# A nanobody against HpaR

The surface that this nanobody covered on HpaR, the gammaproteobacterial regulator of the homoprotocatechuate degradation operon, took in short strands, their adjoining loops and parts of nearby helices. It mixed exposed leucines and valines with charged side chains.

Target sequence: MEANQIEKLSEATERPQPPATRRALPMALLQARESVMSRFRPVLHEHGITEQQWRVMRVLSENDVLTAMAISEQANIFASSLSRILKTLEKHGLVVRLKSVDDARLTLIRLTEEGHDIIDQIAPESLSIYAKLEEELGGGERIELLISMLNELTELHHK

Starting nanobody: QVQLQESGGGLVQAGGSLRLSCAASGSTSNIVLVDWDRQAPGKQRELVATITSGGGTLYADSVKGRFTISRDNAKNTVYLQMNSLKPEDTAVYYCNAITLLPGGKLPRYWGQGTQVTVSS

Residues are numbered sequentially along each chain, without an antibody numbering scheme. All structures and outcomes here were computed, with effects judged at the modelled interface rather than measured. Mutations were made in the nanobody, each time on the running best, initially the starting sequence.

## I98->P

The binder's I98, in CDR3, rested against target V65. With proline there, predicted binding was much weaker, and the complex could not be modelled reliably. Proline restricts the backbone and removes its amide hydrogen, which may have distorted the base of the loop.

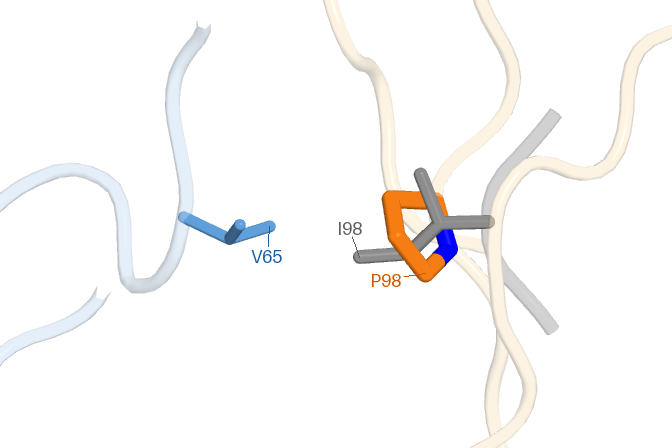
I98->P beside target V65, with the old side chain gray, the new one orange and target residues blue. Here and below, any dashes link polar atoms that lie close in one sampled model; the discussion ignores those that don't recur across predictions.

## S29->Y + V32->L

In the binder's CDR1, S29 had no lasting contact, while V32 leaned on target L108. Enlarging both was predicted to diminish binding. The nanobody's placement became uncertain, leaving no contacts to explain the loss.

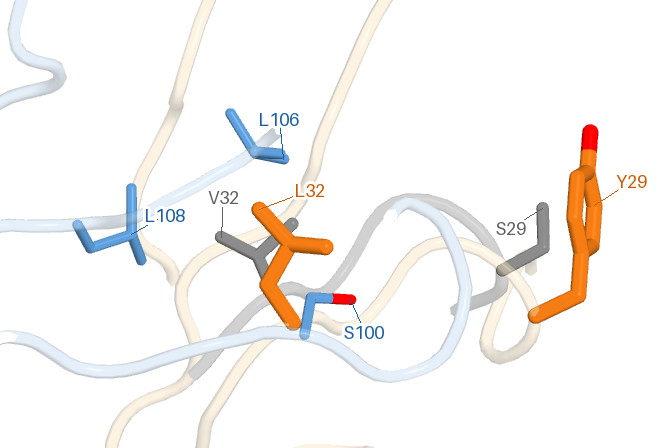
S29->Y and V32->L with target S100, L106 and L108.

## D35->S + T50->M + T52->P + G54->R

Binder D35 formed a salt bridge with target R110, despite lying near the acidic target D64, and binder T50 hydrogen-bonded to the same arginine. In CDR2, T52 touched target L98 and bonded to the backbone of target K99, while G54 grazed the target's K99 to V101. Predicted binding fell sharply, and no dependable pose emerged. Removing both polar partners of R110 was a plausible cause, though the proline or new arginine could also have contributed.

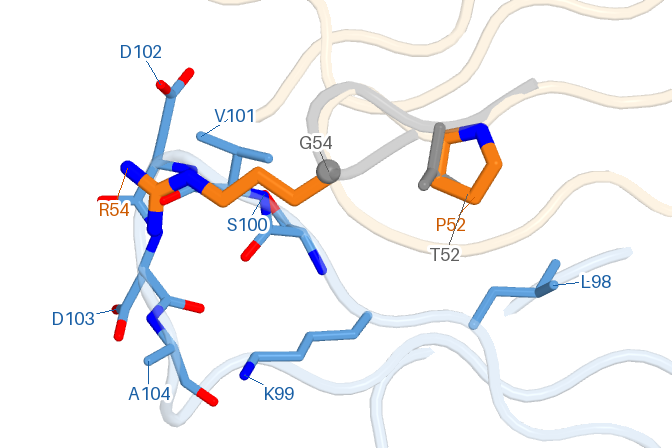
T52->P and G54->R along target residues L98 to A104.

## V32->N + L33->M

The binder's V32 and L33 both lay against target L108. Predicted binding was weaker after their replacement, and the docking was unresolved. A polar asparagine may have suited that leucine poorly, but its effect could not be separated from the methionine's.

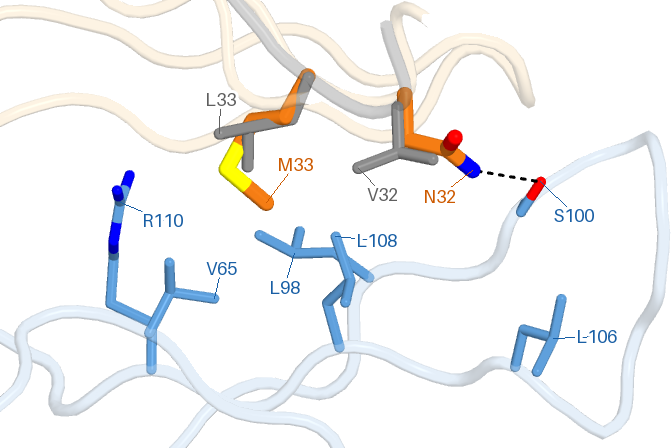
V32->N and L33->M near target L98, L106 and L108.

## T50->Y + T52->Q

These binder threonines supplied hydrogen bonds to target R110 and the target K99 backbone, respectively. The pair of mutations was predicted to diminish binding and left the pose in doubt. Both new side chains could form hydrogen bonds, but their polar groups may have reached too far to replace the originals.

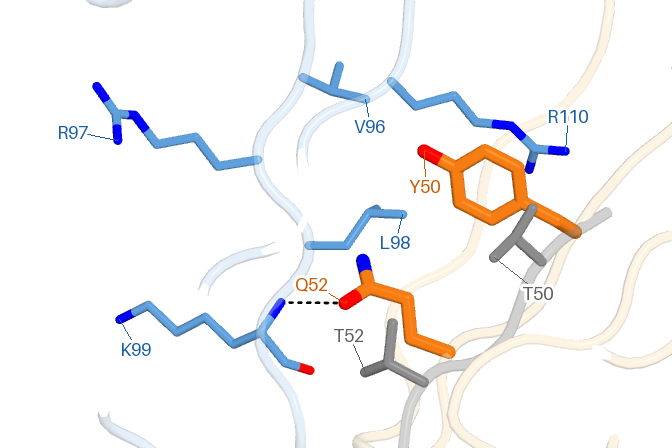
T50->Y and T52->Q facing target V96 to K99 and R110.

## L33->P + L58->I

Binder L33 covered target L108, and L58 in CDR2 covered target V96. The result was far weaker predicted binding, without a trustworthy complex. Proline may have disturbed CDR1, although isoleucine's earlier branch point could also have altered the fit.

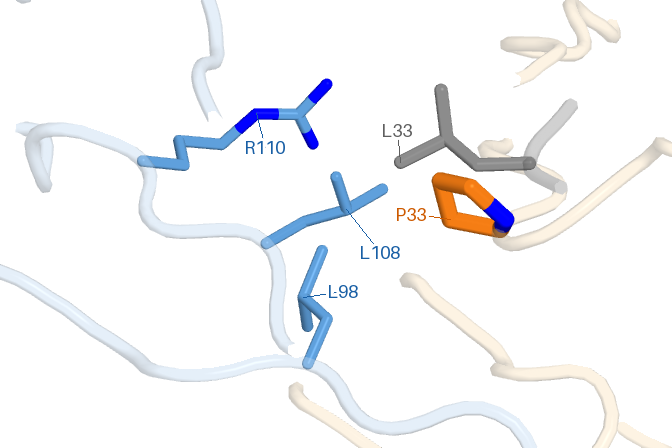
L33->P near target L98, L108 and R110.

## D35->W + T52->I + G55->M + L100->M

Binder D35 paired with target R110, T52 met target L98 and K99, and L100 in CDR3 touched target L106; G55 had no regular partner. These mutations were predicted to diminish binding greatly. No reliable arrangement was found, perhaps because hydrophobic groups had replaced both a salt-bridging carboxylate and a hydroxyl.

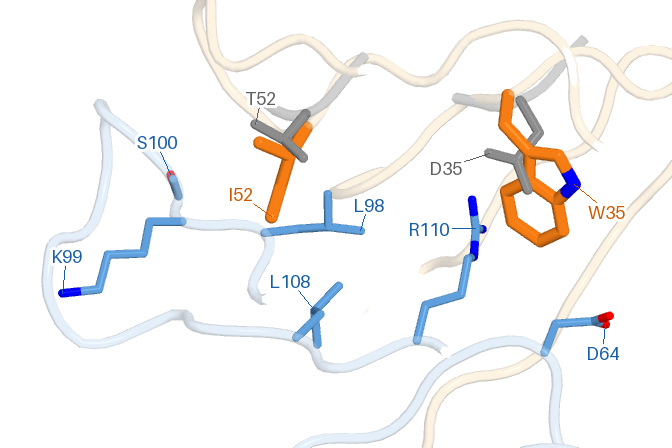
D35->W and T52->I among target D64, L98, K99 and R110.

## T52->H + G54->A + G55->S + L106->F

Binder T52 and G54 lay by target K99, G55 made no consistent contact, and L106 in CDR3 sat against target L66 and L108. Predicted binding became much weaker, with the pose undetermined. Two rings and the loss of two flexible glycines offered several ways to spoil a close fit, none tested alone.

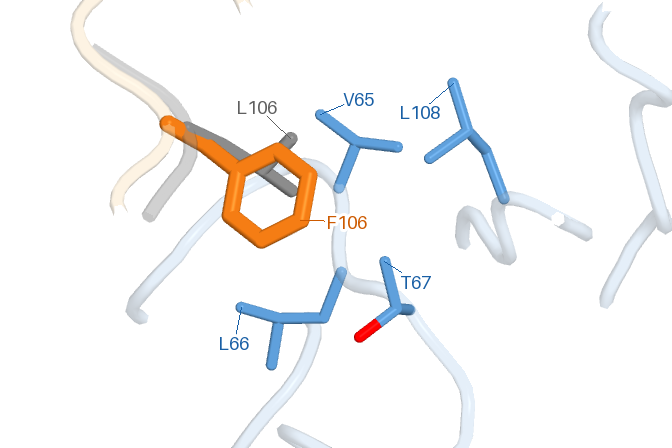
L106->F beside target V65, L66, T67 and L108.

## D35->H + T52->M + S53->G + L106->I

Binder D35 and T52 made polar links to target R110 and K99, S53 skimmed target S100 and V101, and binder L106 met target L66 and L108. A large drop in predicted binding followed. The model settled on no clear interface; losing those polar links was one possible reason.

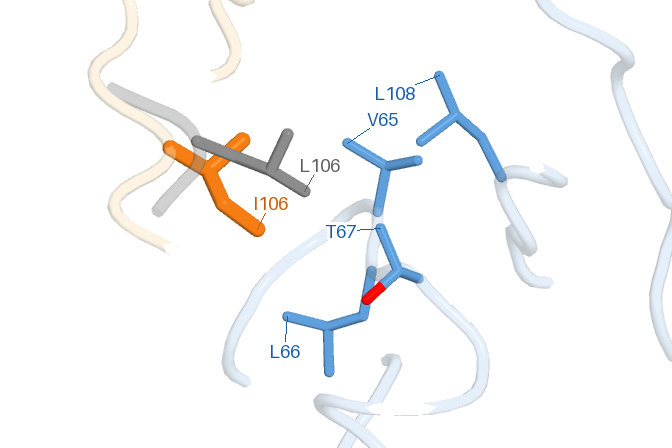
L106->I with target V65 to T67 and L108.

## T50->I

The binder's T50, in CDR2, hydrogen-bonded to target R110. This single mutation was predicted to diminish binding severely, and no credible pose remained. Isoleucine kept threonine's branching but added bulk and lacked its hydroxyl, suggesting that a small polar partner suited the arginine. The earlier designs carrying methionine or tyrosine here fitted that reading.

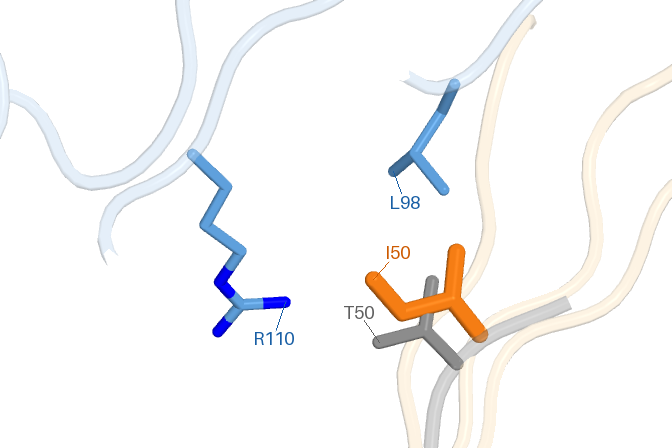
T50->I near target L98 and R110.

## T52->S

Binder T52 touched target L98 and hydrogen-bonded to the target K99 backbone. Serine made predicted binding stronger, and this design became the running best. Both contacts survived, while binder G54 gained a backbone-to-backbone hydrogen bond with K99, binder L33 reached L98, and binder L58 reached target R110. Shedding a methyl group while keeping the hydroxyl probably let CDR2 settle closer.

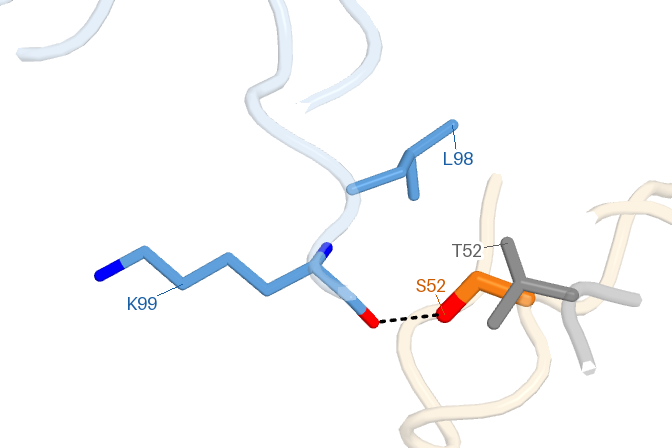
T52->S beside target L98 and K99.

## S53->N + G54->D

In the running best, binder S53 hydrogen-bonded to target S100, and G54 bonded to target K99 through both backbones. The new design had weaker predicted binding. N53 only brushed K99, D54 lay against it without a salt bridge, and binder S52 lost its bond to that residue's backbone. The larger side chains apparently disrupted the loop's hydrogen-bond network.

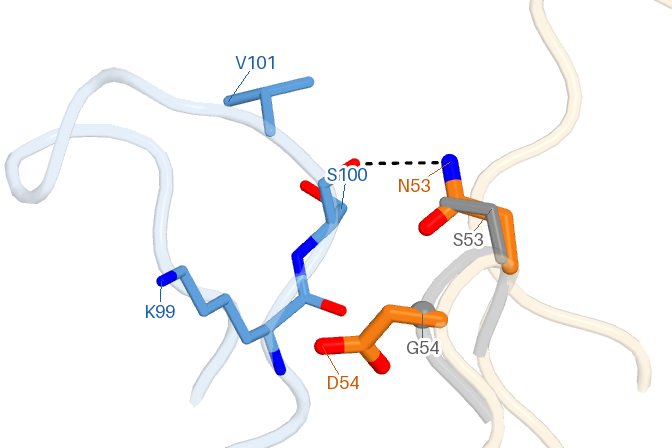
S53->N and G54->D with target K99, S100 and V101.

## V32->F + D35->T + G54->V + G56->I

Binder V32 contacted target L108, D35 paired with target R110, G54 bonded to target K99, and G56 scarcely reached target L98. Together the mutations were predicted to diminish binding heavily. The pose was uncertain, so the lost charge and the added bulk in both loops remained competing explanations.

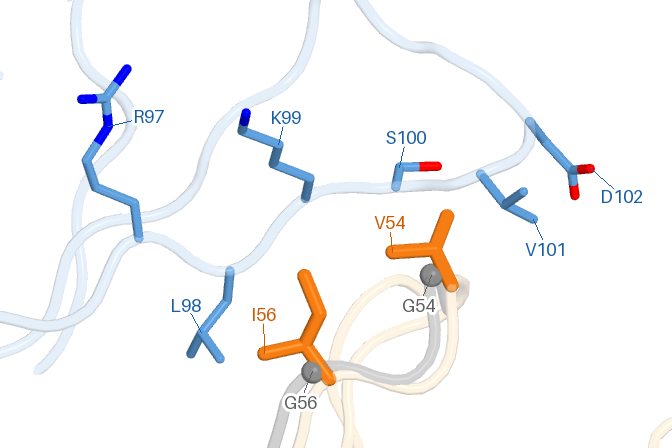
G54->V and G56->I along target R97 to D102.

## D35->E

Binder D35, in CDR1, held target R110 in a salt bridge close to target D64. Lengthening it by one carbon gave weaker predicted binding. Glutamate kept the bridge and still lay near D64, but binder T50 lost its hydrogen bond to R110, and binder L106 lost contact with target L108. The position seemed to require the right reach as well as the right charge.

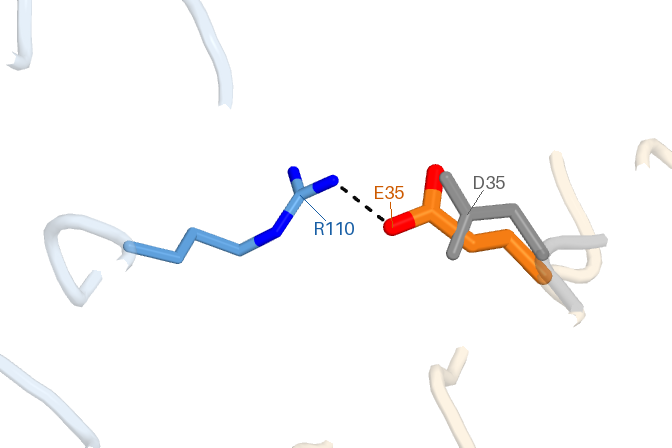
D35->E with target R110.

## L33->A + G56->D

Binder L33 lay against target L98 and L108, whereas G56 made only glancing contact with L98. This pair was predicted to boost binding and was carried forward alongside S52. A33 hardly touched L108, but D56 rested on L98 and hydrogen-bonded to the target K99 backbone. The added bond may have outweighed the lost packing, or alanine may have relieved crowding; neither mutation was tested alone.

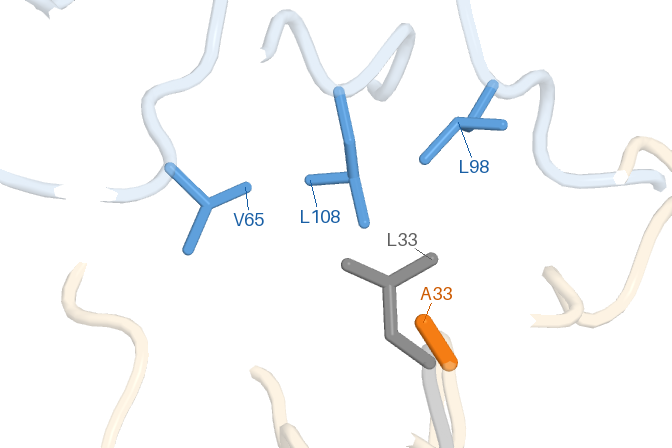
L33->A near target V65, L98 and L108.

## V34->T + L58->Y + P107->R + R108->K

Binder L58 touched target V96, and R108 in CDR3 formed a salt bridge with target D64 while lying near the like-charged target R110. Binder V34 and P107 had no persistent contacts. Predicted binding was stronger, and all four mutations joined the running best.

Y58 kept V96, extended to target T112 and hydrogen-bonded to the target E113 backbone. K108 retained its bridge without the close approach to R110, while T34 and R107 still had no steady partners. Elsewhere, binder T50 packed against R110, the backbone of binder G104 bonded to target T67, and binder D35 no longer lay close to D64. Wider coverage and less repulsion probably helped, though no single mutation could be credited.

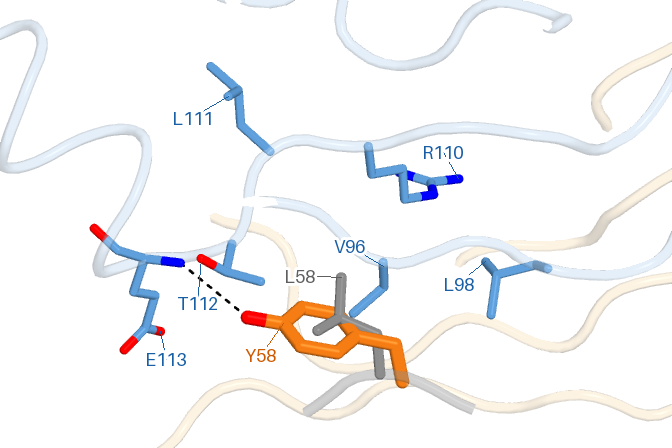
L58->Y among target V96, R110, T112 and E113.

## S53->Y + G104->Q

Binder S53 hydrogen-bonded to the target S100 backbone, and G104 in CDR3 used its own backbone to bond to target T67. The two mutations were predicted to diminish binding. Y53 lay on S100 without the hydrogen bond, although binder V32 gained one there through its backbone. Q104 kept its bond and added contacts with T67 and target M69, but binder K108 now sat near target R110. That repulsion and the loss of serine's bond may have outweighed the gains.

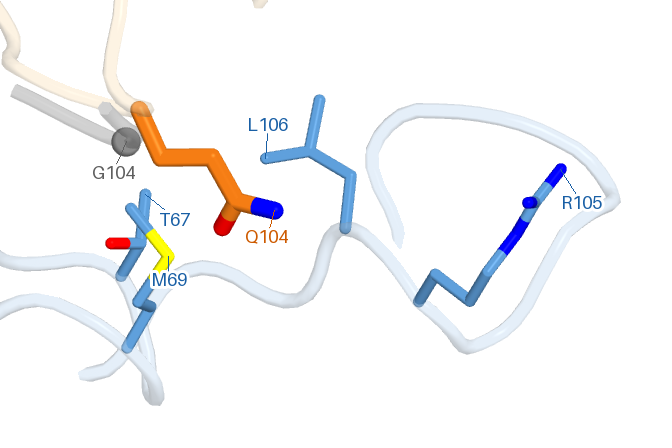
G104->Q with target T67, M69, R105 and L106.

## G104->L

Binder G104 again began with its backbone bond to target T67. Predicted binding was weaker with leucine. It reached target M69 and L106, but the bond disappeared, and like charges drew together: binder D35 near target D64, and binder K108 near target R110. The latter pairing also accompanied glutamine here, suggesting that a side chain at this position shifted CDR3 unfavorably.

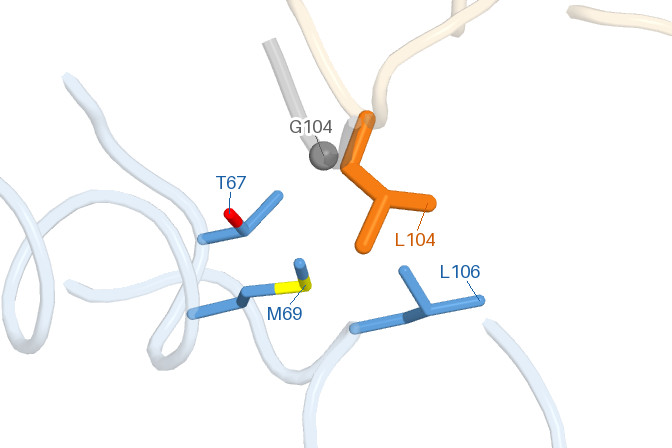
G104->L beside target T67, M69 and L106.

## What HpaR wants from a binder

The best design overall carried L33->A + V34->T + T52->S + G56->D + L58->Y + P107->R + R108->K. Its predicted binding was far stronger than the starting nanobody's, and its interface was modelled with confidence.

Final nanobody: QVQLQESGGGLVQAGGSLRLSCAASGSTSNIVATDWDRQAPGKQRELVATISSGGDTYYADSVKGRFTISRDNAKNTVYLQMNSLKPEDTAVYYCNAITLLPGGKLRKYWGQGTQVTVSS

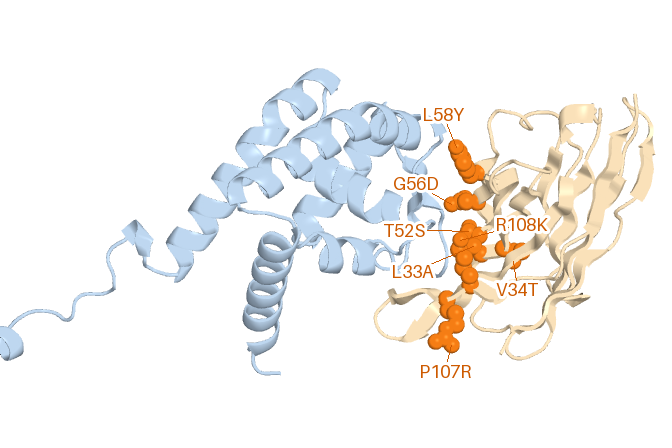
The whole final complex, with the target pale blue, the binder pale orange and side chains that differ from the start as orange spheres.

The predictions favored short polar partners for target R110: aspartate at binder position 35 and threonine at 50. Along target L98 to S100, they favored a compact CDR2, with binder S52, S53, G54 and D56 all hydrogen-bonding to the target backbone. Tyrosine at binder position 58 suited the stretch across target V96, T112 and E113, although that evidence came from a combined design.

Aliphatic side chains at binder positions 32, 100 and 106 covered the target's hydrophobic patch of V65, L66, L106 and L108. Binder K105 and K108 supplied positive charges for target E73 and D64, respectively, and glycine was preferred at binder position 104.

The predictions argued against proline at binder position 98, a longer acid at 35, a larger nonpolar residue at 50, and added bulk at 52 to 54, the last seen only in combinations. Extra packing was not favored when it came with lost hydrogen bonds or brought like charges together.